Engineer: The target is Na(+)-translocating NADH-quinone reductase subunit F: MEFTEEELHYMAMNFIGEELQKMGFEFLAVNSKLKKHPQFVTYKKNEKNIFVLVQASLPPDDYTRLPAIASKMVAHAREQDARVWFAGVGITHADDLSRKPVKGEAYKLLFNGFNFLS

The starting nanobody is: QVQLVETGGGLVQPGGSLRLSCTASGYTSRYFIYNWVRQAPGKGLEWLSGISGDGSETYYVDSVKGRFTISRDNAKNTLYLQMNSLQPDDTAVYFCARGFYPGLPDAYGYWGQGTQVTVSS

Structure prediction before any mutation:
């Protein structure tokens, strides 16, 4: 009935991956397993590659809060001459944003845009 | 712009076979998973099978293993679903959908229009 942490992660990854593609990015790497970072490495001609961190959160957690590994990822990306974006995705029940999603019932993804960490 | 177009649906007798096709246009990547999902009348979405964008990984729901086979022609950006031993409860609209993980139809961002499969004597 409830979604697992892995399922929630994949829901967030699907959403953010499609947003990145809509923006014209291509993917050099995709890491879909939990705790594998970054979740995406993107390419676009004449631009630096971007390491994209994706994090799913459930109510009442703040889906915009930066992950603990953010500063380490910025340092790593700098060594690779790449930028870091963070995409926090809140996942809620469609009927009530304070309620957790339930399998087989409508849900809502909350996303306040990418946070440009570098 | 990404489009997914299904073909190959139709009417078939119980025990028969059909092959569905889905042609994807636009950007593709080996990191995408292209999926077959069906919706029977009055029912929810049922994920059936998925294949990676380079064809290297395939996935099936247990209920169709041995009867359904997913495959892909990378040059044509086309995936197929070979369906054998069809029964009336396989009657549904069959959709092609794209995502990054198999088995989560609620989260896929791009869908085809669907093709009707009817199994009836």
């Amino acid at each position: 009935m409830e979604f697992t942490e892995e399922e929630l992660h994949y829901m967030a990854m699907n959403f953010i991956g499609e947003e990145l593609q809509k923006m014209g990015f291509e993917f050099l790497a995709v890491n879909s397993k939990l705790k594998k970072h970054p979740q995406f490495v993107t390419y676009k001609k004449n631009e630096k590659n971007i390491f994209v961190l994706v994090q799913a959160s459930l109510p009442p957690d703040d889906y915009t809060r930066l992950p603990a590994i953010a500063s380490k990822m910025v340092a790593h990306a700098r060594e690779q001459d790449a930028r870091v974006w963070f995409a926090g995705v809140g996942i809620t029940h469609a009927d009530d944003l304070s309620r957790k999603p339930v399998k087989g019932e409508a849900y809502k993804l909350l996303f306040n845009g990418f946070n440009f960490l570098s | 712009q990404v489009q997914l177009v299904e073909t190959g649906g139709g009417l078939v007798q119980p025990g028969g076979s059909l092959r569905l096709s889905c042609t994807a246009s636009g950007y593709t990547s080996r990191y995408f998973i292209y999926n077959w999902v069906r919706q029977a009348p009055g029912k929810g979405l049922e994920w059936l099978s998925g294949i990676s964008g380079d064809g290297s990984e395939t996935y099936y729901v247990d209920s169709v293993k041995g009867r359904f086979t997913i495959s892909r022609d990378n040059a044509k950006n086309t995936l197929y679903l070979q369906m054998n031993s069809l029964q009336p409860d396989d009657t549904a609209v069959y959709f092609c959908a794209r995502g990054f993980y198999p088995g989560l139809p609620d989260a896929y961002g791009y869908w085809g229009q669907g093709t009707q499969v009817t199994v009836s004597s």

Analyst: Every structure and binding outcome here is a computed prediction, not a measurement.

Engineer: Numbering sequentially along each chain, binder F32 in CDR1 rests against target F27. Would F32->Y be a step backward?

Analyst: No, a large predicted step forward, and this becomes the working design. Y32 still meets target F27, while binder F100, D106 and A107 gain contacts with target M13, F3 and Y10, respectively. The hydroxyl has no evident partner, so the benefit may come from better seating of CDR3.

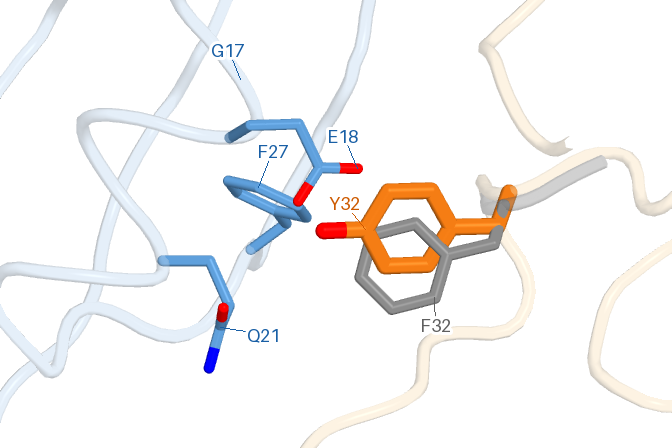
F32->Y near target G17, E18, Q21 and F27, with the old side chain gray, the new one orange and target residues blue. In every panel, a dashed line is a polar contact in that particular model; only those that persist from model to model count as bonds in the text.

Engineer: G99 in the binder's CDR3 only grazes target N14. Does binding survive G99->D intact?

Analyst: No, predicted binding weakens sharply. The aspartate hydrogen-bonds to target N14, but the binder shifts, and its A107 loses both target Y10 and a backbone hydrogen bond to target N14. There is probably little room for a side chain here.

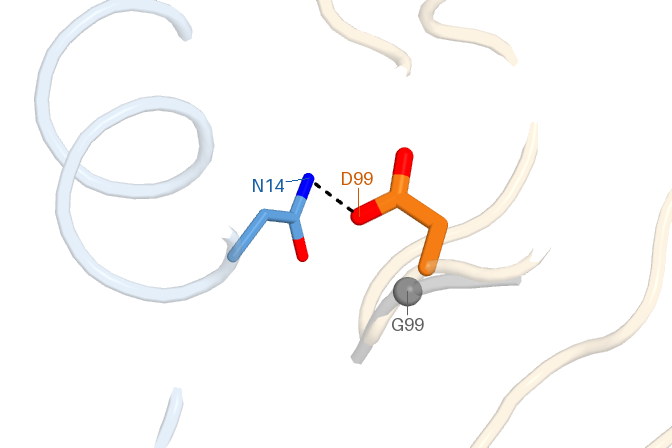
G99->D beside target N14.

Engineer: Binder Y32 lies against target F27. If we make Y32->I, do we lose affinity?

Analyst: Yes, predicted affinity falls steeply. I32 merely brushes target Q21, and binder F100 loses target M13 and V30. Both aromatic residues reach target F27, which the shorter, branched isoleucine apparently cannot do.

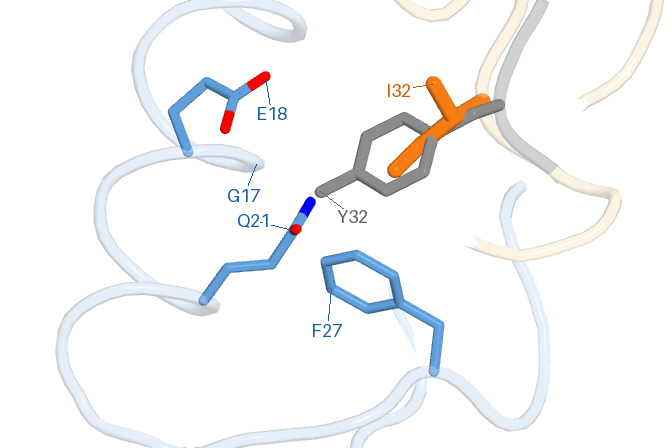
Y32->I with target G17, E18, Q21 and F27.

Engineer: L104 in CDR3 contacts target E7 and Y10. Would L104->I set this binder back?

Analyst: No, the prediction is more like standing still. Isoleucine meets the same two helix residues, so branching seems unimportant here. The working design keeps leucine.

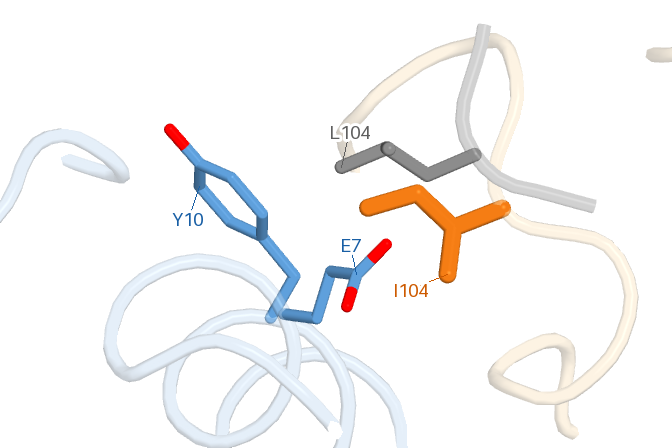
L104->I beside target E7 and Y10.

Engineer: Binder F100 in CDR3 nestles among target M13, N14, G17, F27, V30 and F40, its backbone hydrogen-bonded to that N14. Does binding survive F100->R?

Analyst: No, it is predicted to weaken greatly, and the variant cannot be placed reliably on the target. This largely nonpolar pocket between helix and strands likely suits a ring and makes burying a charge costly.

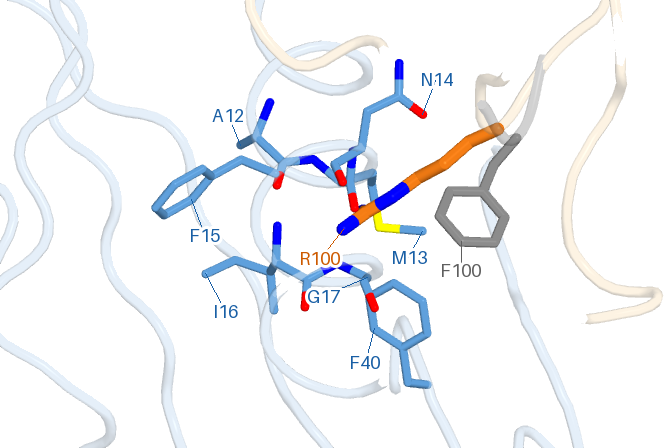
F100->R laid onto the earlier design's pose, with target A12 through G17 and F40.

Engineer: Binder Y27 in CDR1 touches target Q21, E26 and F27, hydrogen-bonding to the last one's backbone. Binder A107 in CDR3 touches target Y10 and M11. If we make Y27->V and A107->L, do we lose affinity?

Analyst: Yes, computed affinity drops a long way. V27 only skims target Q21. L107 keeps target M11 and the backbone bond to N14 but loses Y10. Binder F100 and D106 also lose target M13 and F3, respectively. Valine may be too short or leucine too bulky, but the pair doesn't separate them.

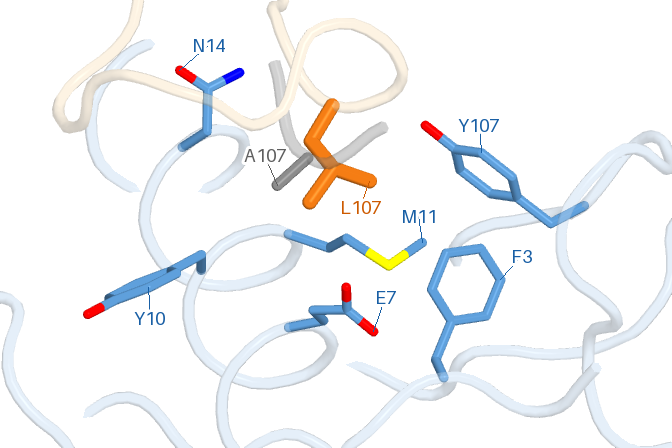
A107->L among target F3, E7, Y10, M11, N14 and Y107.

Engineer: Binder F100 fills that pocket, and its neighbor Y101 leans on target Y10. Would F100->I with Y101->G be a step backward?

Analyst: Yes, modelled binding is much worse. I100 retains only target M13 and N14, including the backbone bond, and G101 makes no lasting contact. Removing both rings probably leaves the site underfilled, and glycine may also loosen the loop.

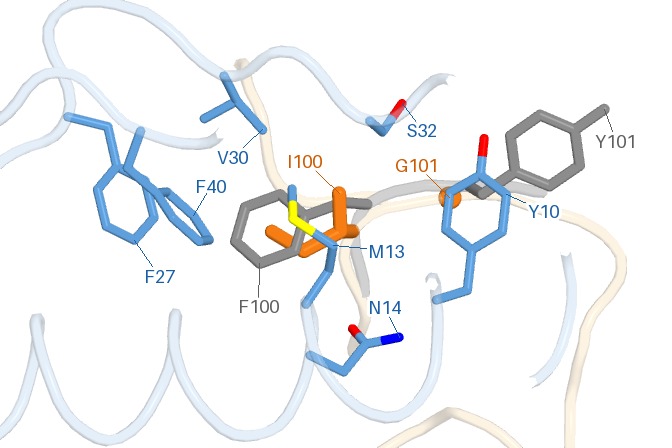
F100->I and Y101->G with target Y10, M13, N14, F27, V30, S32 and F40.

Engineer: Binder A107 sits on target Y10 and M11, its backbone bonded to N14 on the same helix. Does binding come through A107->V intact?

Analyst: Yes, and it is predicted to improve, so the edit joins the working design. Valine keeps those contacts and adds target E7, suggesting a snugger fit against the helix. Binder Q1 gains target K22, while binder D106 leaves target F3 and lies near the like-charged E7.

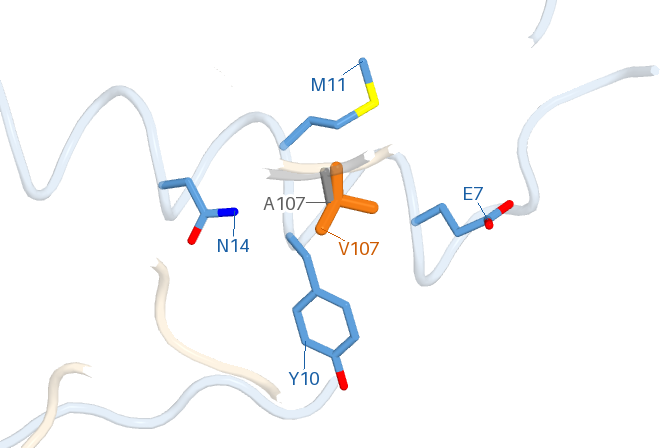
A107->V against target E7, Y10, M11 and N14.

Engineer: Binder S29 in CDR1 scarcely reaches target F27. If we make S29->F, do we lose affinity?

Analyst: Yes, a large loss is predicted, with no dependable bound arrangement. That leaves no contacts to explain it, though a ring may crowd the loop against the target strand.

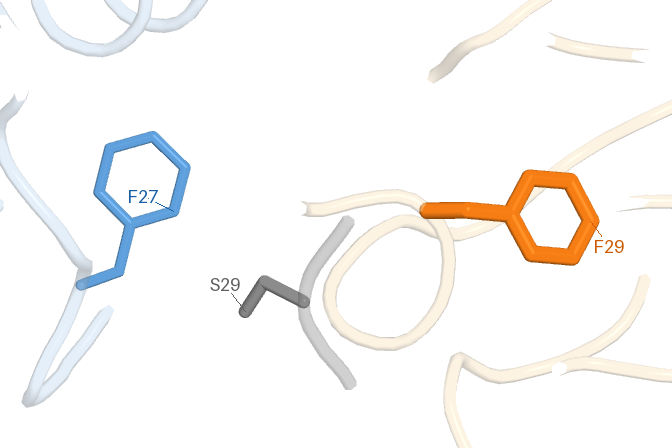
S29->F laid onto the earlier design's pose, beside target F27.

Engineer: Binder Y31 in CDR1 covers target F27 through V30 and hydrogen-bonds to the L28 backbone there. Binder Y108 in CDR3 grazes target N14 and Y107. Would Y31->I with Y108->H be a step backward?

Analyst: Yes, predicted binding worsens greatly, and the binder sits differently. I31 keeps only target F27, and H108 just brushes target K22. Either edit, or the combination, could be behind the rearrangement.

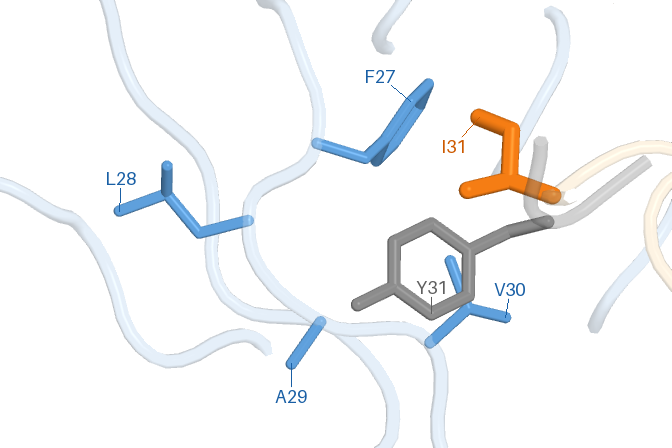
Y31->I along target F27, L28, A29 and V30.

Engineer: Binder Y27 still holds target Q21, E26 and F27, and binder D106 sits near target E7. Does binding survive Y27->R with D106->Y?

Analyst: Yes, and the prediction improves, so both enter the working design. R27 rests on target G24 and hydrogen-bonds to the backbones of target G24 and F25. Y106 lies against target F3, K103 and G104. Binder S29 and Y32 gain target F27 and Q21, respectively, while binder Q1 releases target K22. New backbone bonds, added packing and relief of charge repulsion could all contribute, so neither edit gets sole credit.

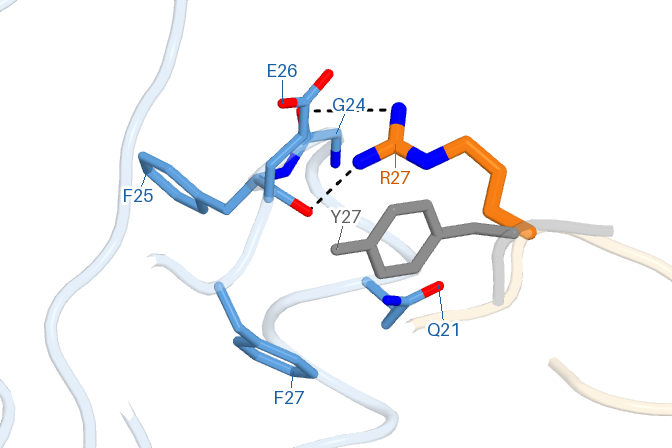
Y27->R near target Q21, G24, F25, E26 and F27.

Engineer: Binder Y101 leans on target Y10. If we make Y101->N, do we lose affinity?

Analyst: No, predicted affinity is kept. N101 still touches target Y10 and hydrogen-bonds to target N14. Binder R27, Y32 and L104 gain contacts, but binder V2 loses target E18, and binder Y108 loses its backbone bond to target Y107. These changes may cancel out. The working design keeps Y101.

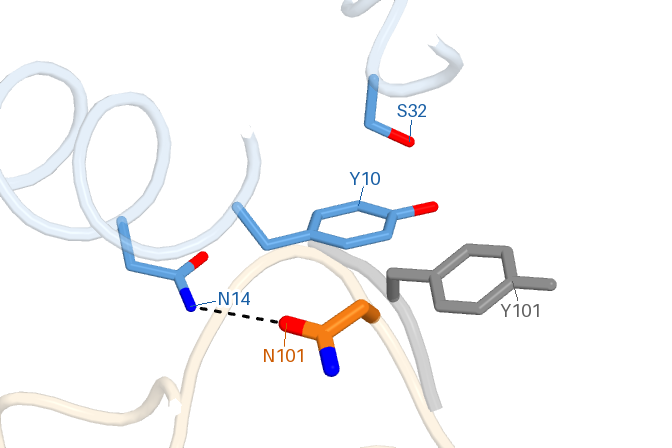
Y101->N with target Y10, N14 and S32.

Engineer: Binder Y31 spans the target strand from F27 to V30. Would Y31->M alone be a step backward?

Analyst: No, computed binding stays about level. Methionine keeps target F27 and V30 without the bond to the L28 backbone, so that bond looks dispensable. The edit is not carried forward.

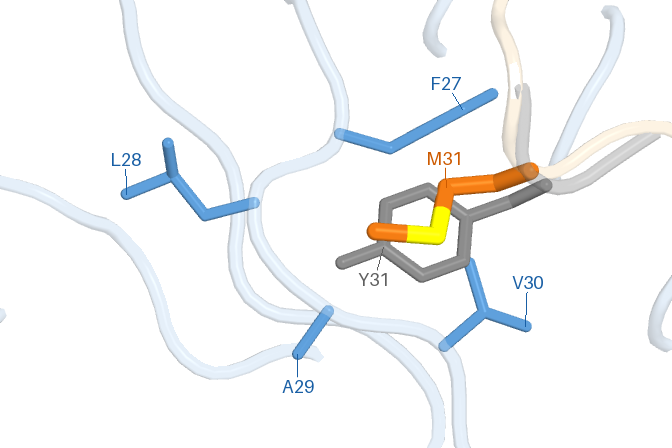
Y31->M along target F27, L28, A29 and V30.

Engineer: Binder L104 now touches only target Y10. Does binding survive L104->Y intact?

Analyst: Yes, intact in the prediction, though no better, so leucine stays. Tyrosine reaches target E7 as well as Y10, while binder F100 loses a backbone bond to target S32. The position seems to accept bulky side chains of several shapes.

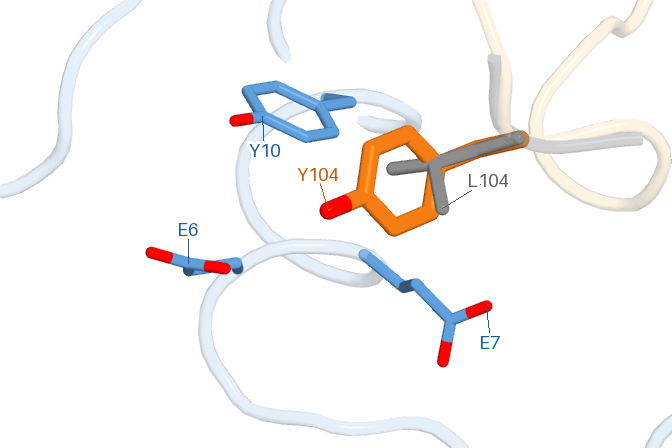
L104->Y beside target E6, E7 and Y10.

Engineer: Binder S29 now rests on target F27, and Y110 in CDR3 on target E18. If we make S29->G and Y110->E, does affinity suffer?

Analyst: Yes, it is expected to fall heavily. G29 has no stable contact, and E110 puts a negative charge against target E18. Binder Q1, R27 and T28 gain contacts, but V2 loses target E18, and hydrogen bonds to target G24 and S32 disappear. Repulsion is a plausible cause, especially as binder R98 forms a salt bridge with that glutamate, but the glycine may matter too.

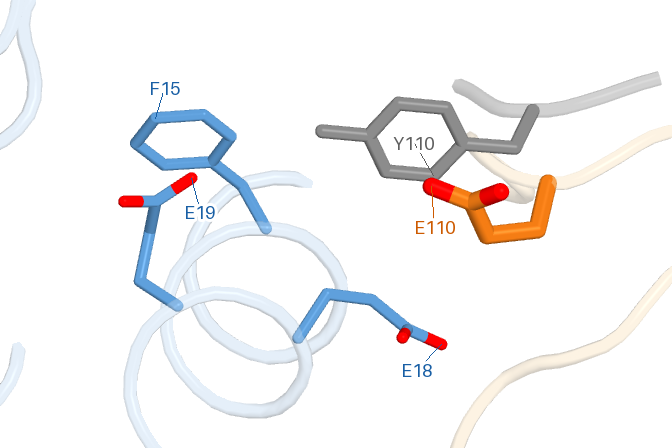
Y110->E near target F15, E18 and E19.

Engineer: Binder Y31 still lies along target F27 through V30. Would Y31->S be a step backward?

Analyst: No, predicted binding hardly moves, and tyrosine stays. Serine touches only target V30, binder R27 loses its bond to target G24, and binder S29 leaves target F27. The ring seems optional. The earlier loss with isoleucine may therefore reflect its branching or the accompanying Y108->H, although the working design differs between these variants.

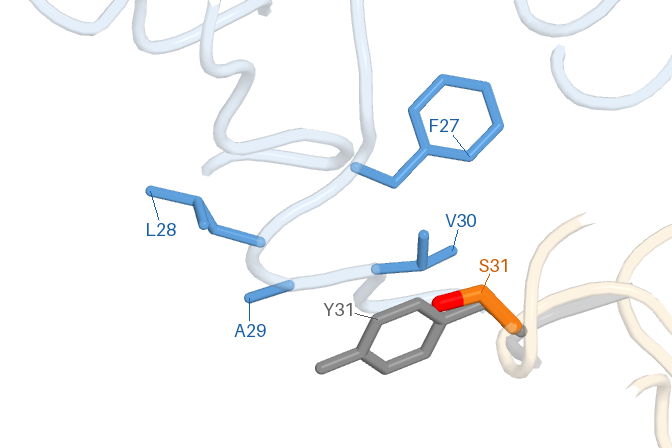
Y31->S along target F27, L28, A29 and V30.

Engineer: Which design ranks highest overall?

Analyst: The one carrying F32->Y, A107->V, Y27->R and D106->Y. It is predicted to bind far better than the start, with a confidently modelled interface. Its sequence is: QVQLVETGGGLVQPGGSLRLSCTASGRTSRYYIYNWVRQAPGKGLEWLSGISGDGSETYYVDSVKGRFTISRDNAKNTLYLQMNSLQPDDTAVYFCARGFYPGLPYVYGYWGQGTQVTVSS

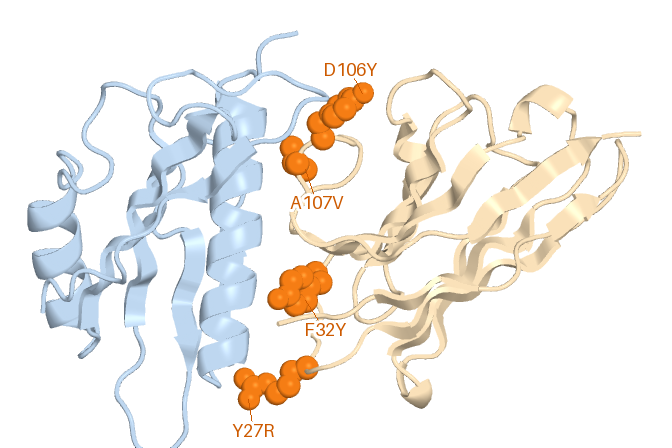
The final complex, with the target pale blue, the binder pale orange and side chains that differ from the start as orange spheres.

Engineer: What does this target want from a binder?

Analyst: The predictions favor phenylalanine at binder position 100, filling the pocket between helix and strands, tyrosine at 32 against target F27, and a compact valine at 107 against the helix. As a pair, they favor arginine at 27, bonding to target backbone, and tyrosine at 106, packing on target loops. Binder R98 and Y110 flank target E18, though neither is varied alone. Binder positions 31, 101 and 104 tolerate the single edits tried.

They disfavor arginine at binder position 100, isoleucine at 32, aspartate in place of G99 and a bulky ring at 29. Less certainly, because the evidence comes from paired edits, they argue against removing the rings at 100 and 101 together, combining V27 with L107 or I31 with H108, and placing an acid beside target E18.